The binder covered a patch of a Bacteroidota/Chlorobiota acyl-CoA thioester hydrolase made of helices, strands and a loop. The helices mixed charged side chains with nonpolar ones, while the strands and loop offered mostly small residues and accessible backbone.

The target sequence was: MPDDVPDALPDGAQHVHTTDLAVRWGDMDAVGHVNNSRFFSYFEEARVEWLKATLDAATFAESGPVLAHASCDFERPVHHPATLHLDVYAERPGRSSLTTHYAARLDGSGDAAAFGTAVLVWVSAESGDPVPMPDLGLE

The starting binder, a nanobody, was: EVQLVESGGGLVQPGGSLTLSCAASGFTFSTYYMAWYRQAPGKKRELVAFIWTDGSTSYMDSVKGRFTISRDNAKNSVYLQMNSLRAEDTAVYYCAALDTYTYRPSWGQGTLVTVSS

Co-folded model of the target and the binder:
């Protein structure tokens, strides 16, 4: 496995996106660390960036992902100021579903400060029913 | 309940311009994707322009460079600036709001744009 792939990542998971995010003072909780719930928002931002870069507007108009499940392991506290390096990985897609993984790393660290997982289901904008995934270029 | 009201349609000559507006109420506007669709006589409704919650945009090829979608989260409004209008742009234009949680669109009633000599 590549050195930067988290240990929990299943075989065949593919790196699909990297983005940097500056932690804002407003993300801090009362004890001076990034509120753990903010990581779900960071992962969502990275996911949306990837999907916008990958799918055209017509495809998004017909169907899109809804979140069926999300989890996060918090490995170390993050303080302001910081830049998080967010990596997005995707497993082999199912018919209507995709499991994604996220690693948030601080500067130069090989270990993630947080590692997340999200399960996405593609649904029709017209019916709300699950539909086949669009071509995301995944193996 | 989501309510969307389009305005700004009318008759315009080829090469002219119009601005369409869509006033939104009944939902948290800043968390929805917004779009303009159009339906020409005898054709299916088609996407024209799409704007994500972060303000980034996408367009169908036939309107790129001529149309601009924008949103104003403070006014709960989305706009479509249409320049260099052509006869084939004649259609009823619809505002749409997509709930990012359920991915279900809500529709306005539409505003007619007629491009004619």
């Amino acid at each position: 496995m590549p050195d930067d792939v988290p240990d929990a990542l299943p075989d065949g998971a593919q790196h699909v996106h990297t983005t940097d995010l500056a932690v804002r003072w407003g993300d801090m909780d009362a004890v001076g660390h990034v509120n753990n719930s903010r990581f779900f928002s960071y992962f969502e931002e990275a996911r949306v960036e990837w999907l916008k870069a990958t799918l055209d507007a017509a495809t998004f108009a017909e169907s899109g992902p809804v979140l069926a499940h999300a989890s996060c392991d918090f490995e170390r506290p993050v303080h302001h100021p910081a830049t998080l390096h967010l990596d997005v990985y995707a497993e082999r897609p199912g018919r209507s579903s995709l499991t994604t993984h996220y690693a948030a790393r601080l500067d130069g660290s090989g270990d993630a400060a947080a590692f997340g997982t999200a399960v996405l289901v593609w649904v029709s904008a017209e019916s709300g029913d699950p539909v086949p995934m669009p071509d995301l270029g995944l193996e | 309940e989501v309510q969307l009201v389009e305005s700004g349609g009318g008759l315009v000559q080829p090469g002219g311009s119009l601005t369409l507006s869509c006033a939104a109420s009944g939902f948290t506007f800043s968390t929805y994707y917004m779009a303009w669709y159009r339906q020409a006589p005898g054709k299916k409704r088609e996407l024209v322009a799409f704007i994500w919650t972060d303000g980034s945009t996408s367009y169908m090829d036939s309107v790129k460079g001529r149309f601009t979608i924008s949103r104003d989260n403070a006014k709960n409004s989305v706009y479509l600036q249409m320049n260099s209008l052509r006869a084939e742009d004649t259609a009823v234009y619809y505002c749409a709001a997509l709930d990012t949680y359920t991915y279900r669109p809500s529709w306005g009633q539409g505003t007619l744009v007629t491009v004619s000599s």

Residues are numbered sequentially along each chain, without an antibody numbering scheme. Nothing was measured experimentally: all structures and binding effects were computational predictions. Each round was compared with the baseline, the best design up to that point.

In the first round, the predicted grip of the S56Q variant on the target tightened greatly. The serine, in CDR2, had hydrogen-bonded to target K52. The longer glutamine reached the backbone of target E45 and lay against V48, E49 and K52, which probably gave it a fuller hold on the helix. Elsewhere, binder Y37 and T57 gained hydrogen bonds, although binder D54 came close to the like-charged target E45. S56Q entered the baseline.

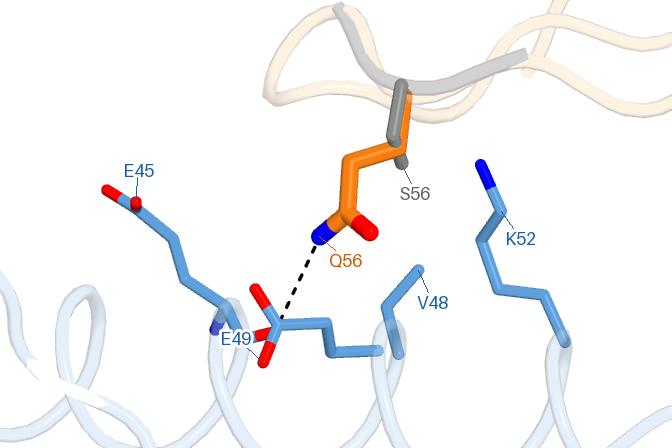
S56Q is shown by target E45, V48, E49 and K52, with the old binder laid onto the new pose, the old side chain gray, the new one orange and target residues blue. Each close-up shows one of several predicted models, with close polar atoms joined by dashes; the description keeps to bonds found in a majority of the models.

With Y33W + Y103T, predicted affinity fell sharply. Y33, in CDR1, had only grazed target P65. Y103, in CDR3, had hydrogen-bonded to the backbone of target F60 and S63 and nestled against those residues, G64, V123 and A125. The variant could not be placed reliably on the target. Losing the well-embedded Y103 was a plausible cause, but the pair did not separate the two effects.

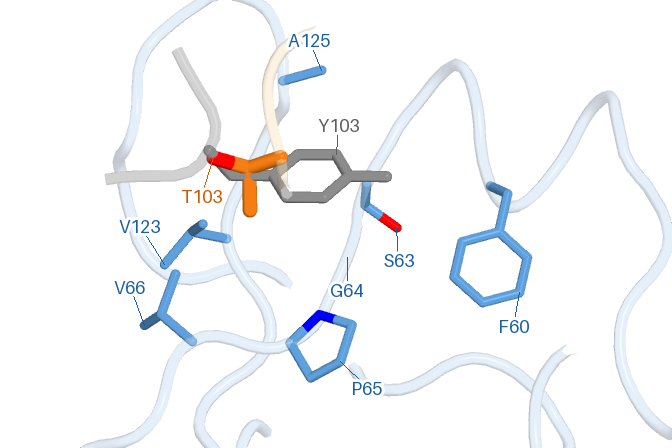
Y103T is shown with target F60, S63, G64, P65, V66, V123 and A125.

Under Y103I alone, computed affinity went down steeply, and again no dependable binding arrangement emerged. Isoleucine is hydrophobic but has neither tyrosine's flat ring nor its hydroxyl, so nonpolar bulk was apparently not enough beside the target's strands.

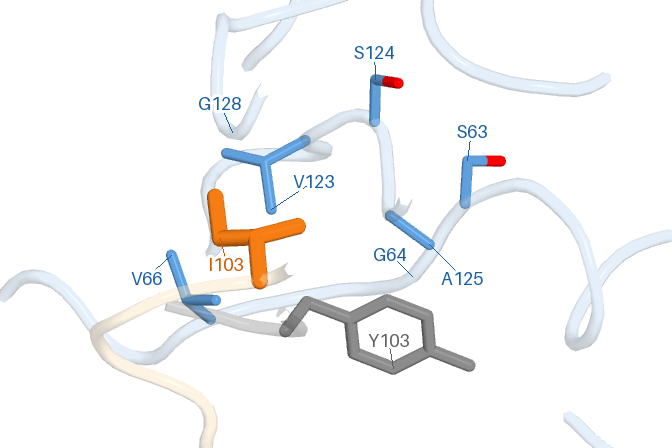
Y103I is laid onto the earlier pose beside target S63, G64, V66, V123, S124, A125 and G128.

After Q56N + P105Y, predicted affinity held about level. The shorter asparagine gave up glutamine's helix contacts and merely brushed target K52. In CDR3, tyrosine kept proline's contact with target A125 and added packing and a backbone hydrogen bond at target A61. Binder Y37 lost its hold on that alanine, while binder D54 formed a salt bridge with target K52. Gains and losses may have cancelled, and the baseline stayed unchanged.

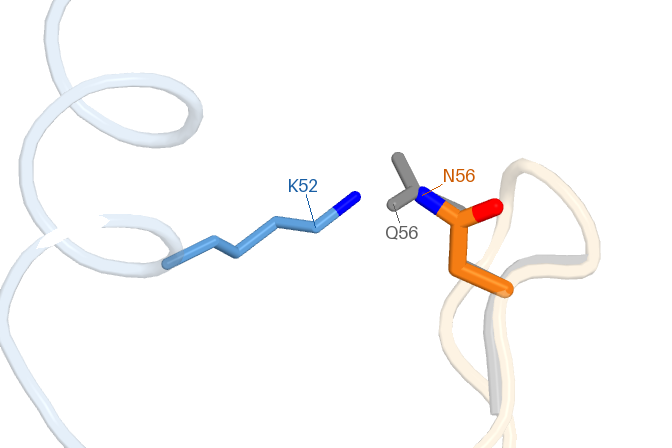
Q56N is shown by target K52, with the old binder laid onto the new pose.

The T53K variant was compared with the baseline next, and its modelled binding was judged better. The CDR2 threonine had scarcely reached target E44, whereas the long, positively charged lysine rested against it and formed a salt bridge. That pairing seemed to outweigh the loss of binder Y37's contacts with target A61. T53K was carried forward alongside S56Q.

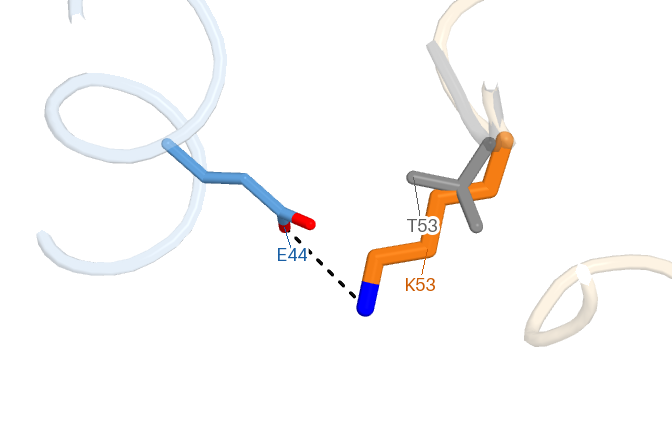
T53K is shown with target E44.

With W52V + Y59F in place, both in CDR2, predicted binding was far weaker than for the baseline. The tryptophan had lain against target V48, K52 and F60, while Y59 had only skimmed target A57. No trustworthy complex was obtained. A small valine probably could not span the surface that tryptophan had covered, though Y59F may have contributed.

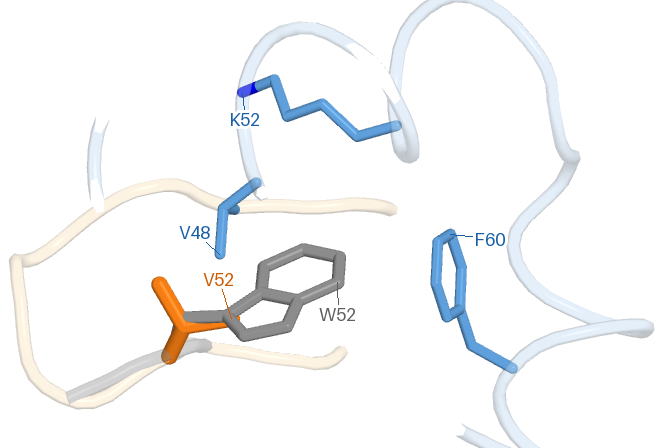
W52V is laid onto the earlier pose beside target V48, K52 and F60.

The computed grip of the Q56D + Y101R variant loosened greatly. Aspartate exchanged glutamine's contacts with target E45, V48 and E49 for a salt bridge to target K52. Binder D54 also paired with that lysine, and binder W52 slipped off target V48. Position 101, in CDR3, hardly met target V66 as either tyrosine or arginine. These contacts did not clearly explain so large a drop.

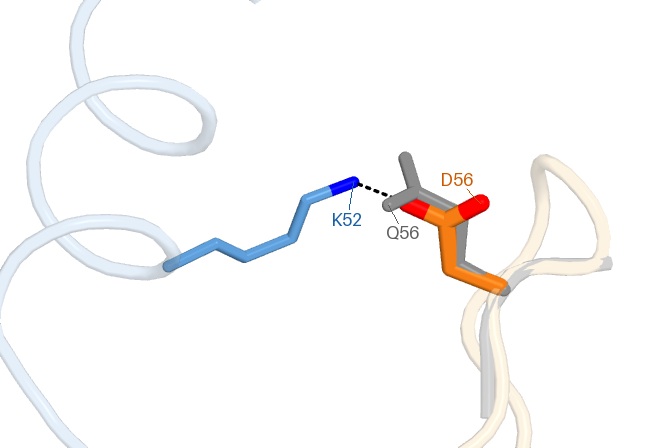
Q56D is shown beside target K52, with the old binder laid onto the new pose.

When the binder carried Y103L + R104M, its predicted affinity fell a long way. The replacements removed the tyrosine's ring and hydrogen bonds, along with an arginine that had leaned on target S127 and G128 in the loop. The variant had no reliable placement, so new contacts could not be read, but the result resembled that of isoleucine at position 103.

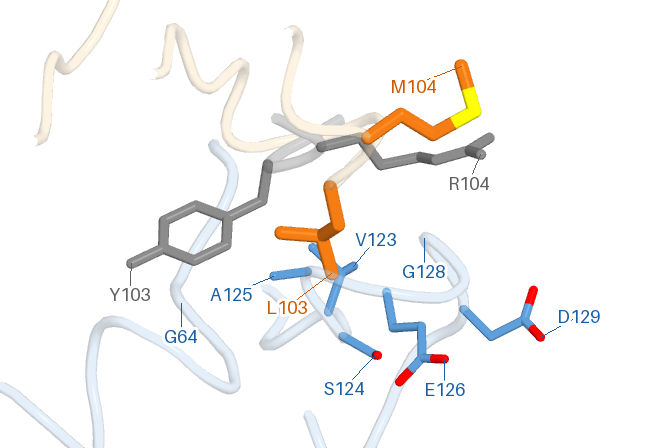
Y103L + R104M is laid onto the earlier pose beside target G64, V123, S124, A125, E126, G128 and D129.

Under Y103R, expected affinity went down sharply, and the modelled complex was again uncertain. Arginine is large and can donate hydrogen bonds, but its flexible, charged side chain was presumably a poor substitute for a ring on the uncharged patch around target F60, G64 and V123.

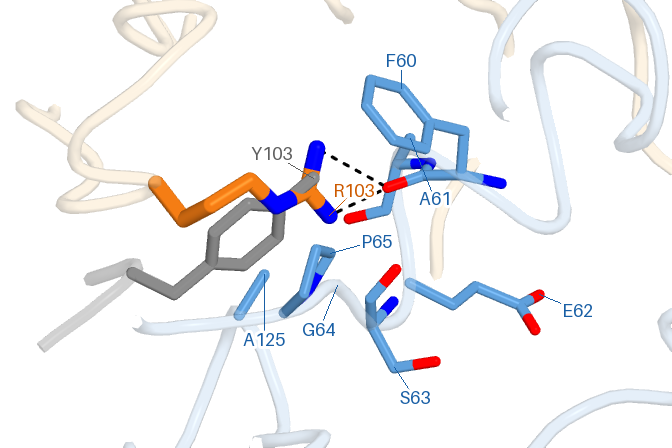
Y103R is shown with target F60, A61, E62, S63, G64, P65 and A125.

As a result of W52Y, predicted affinity decreased greatly. Tyrosine still touched target V48, K52 and F60, just as tryptophan had. The losses lay elsewhere: binder Q56 let go of target E45 and V48, and binder M60 left target A58. The smaller ring may have seated CDR2 differently, a reminder that a conservative replacement can keep its own partners while disturbing its neighbors.

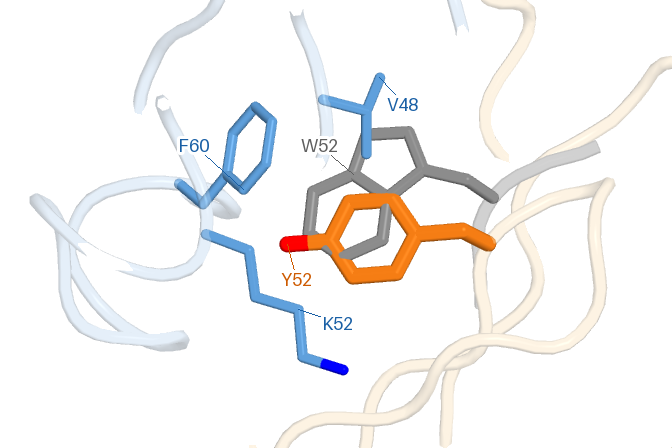
W52Y is shown with target V48, K52 and F60.

Set against the baseline, W52Y + Y103L was judged far worse in computed binding. It altered both the tryptophan on the target's helical surface and the tyrosine by its strands, and yielded no credible complex. This agreed with the cost of W52Y alone and with the earlier nonaromatic replacements at position 103.

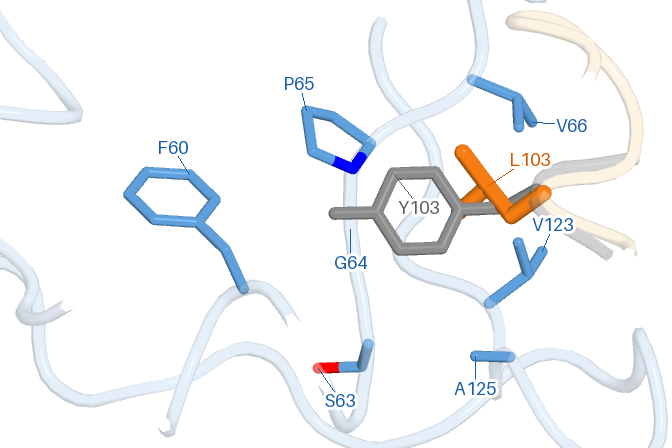
Y103L is laid onto the earlier pose beside target F60, S63, G64, P65, V66, V123 and A125.

With W52Y + Y103F in place, predicted binding was much weaker than for the baseline, and the binder's position could not be established. Phenylalanine kept the ring at position 103 and dropped only the hydroxyl. Because W52Y had been very costly by itself, this round said little about what that hydroxyl was worth.

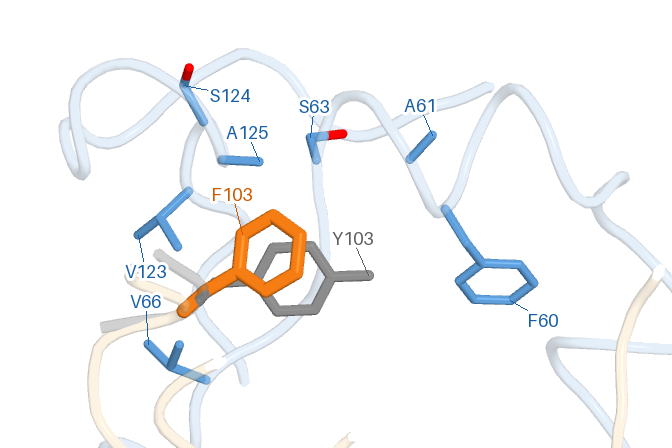
Y103F is laid onto the earlier pose beside target F60, A61, S63, V66, V123, S124 and A125.

The modelled grip of the Q56D + P105R variant tightened. Aspartate again traded glutamine's helix contacts for a salt bridge with target K52, and also packed against it. Where proline had simply rested on target A125, arginine kept that contact, formed salt bridges with target E62 and E126, and hydrogen-bonded to the backbone of target A61. Its own backbone bonded to that of A125. Binder Y33 settled on target F60, binder Y37 bonded to target E62, and binder D54 no longer crowded target E45.

Since Q56D had fared badly alongside Y101R, the arginine's match to the target's acidic residues was a plausible source of the gain, but neither replacement was tested alone. Both joined the baseline.

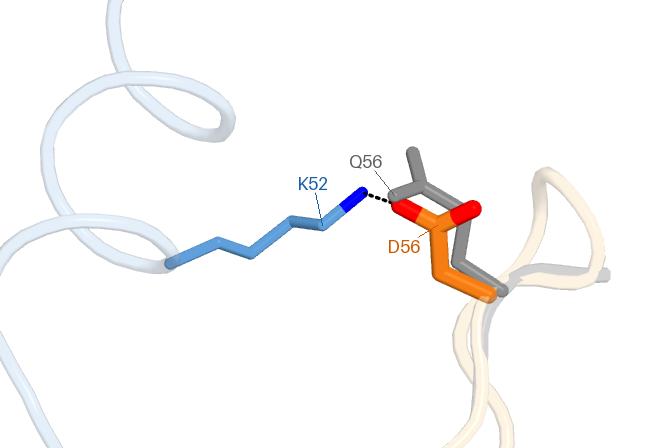
Q56D is shown next to target K52, with the old binder laid onto the new pose.

When the binder carried Y33G + S58M, its predicted affinity fell. In CDR2, methionine packed against target A57 and F60, where serine had hardly reached A57. Glycine, however, lost the tyrosine's contact with target F60, binder F50 also came away from that residue, and binder Y37 shifted from target E62 to A61. The new packing apparently did not repay these changes, and the pair was not kept.

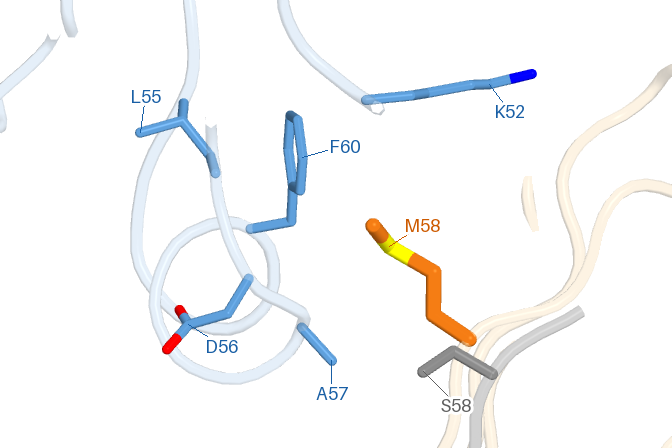
S58M is shown with target K52, L55, D56, A57 and F60.

Under Y103F, computed affinity held about steady. In this baseline, the tyrosine had hydrogen-bonded to the backbone of target F60 and lain against S63, G64 and P65. Phenylalanine lost the bond but kept the packing and extended it to target F60 and A125. This suggested that the ring mattered more than the hydroxyl, at least in this background. The baseline retained its tyrosine.

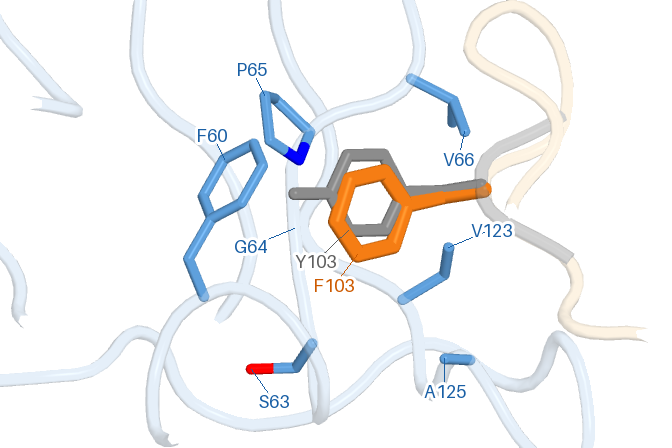
Y103F is shown with target F60, S63, G64, P65, V66, V123 and A125.

The best design overall carried T53K + S56D + P105R relative to the start, and was predicted to bind far better. Its sequence was: EVQLVESGGGLVQPGGSLTLSCAASGFTFSTYYMAWYRQAPGKKRELVAFIWKDGDTSYMDSVKGRFTISRDNAKNSVYLQMNSLRAEDTAVYYCAALDTYTYRRSWGQGTLVTVSS

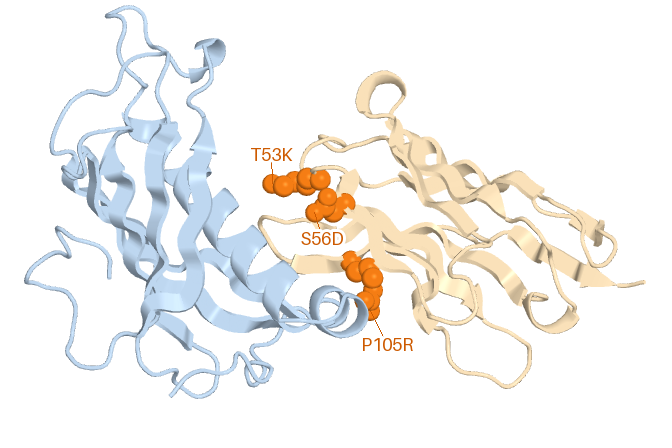
The final complex is shown with the target pale blue, the binder pale orange and the side chains that differ from the start as orange spheres.

Against this target, the predictions favored a binder built around aromatic side chains: tryptophan at position 52 against target K52 and F60, and tyrosine or phenylalanine at position 103 over target S63, G64 and P65. Binder Y33 and F50 added packing around target F60.

Around that core, they favored complementary charges. Lysine at binder position 53 helped when it paired with target E44, although that contact was not evident in the final complex. Arginine at 105, facing target E62 and E126, was favored together with aspartate at 56, which joined binder D54 at target K52. Glutamine had also served well at 56. The predictions argued against shrinking W52, even to tyrosine, against nonaromatic residues at 103, and against the pairs Y33G + S58M and Q56D + Y101R, in which new contacts did not bring better computed binding.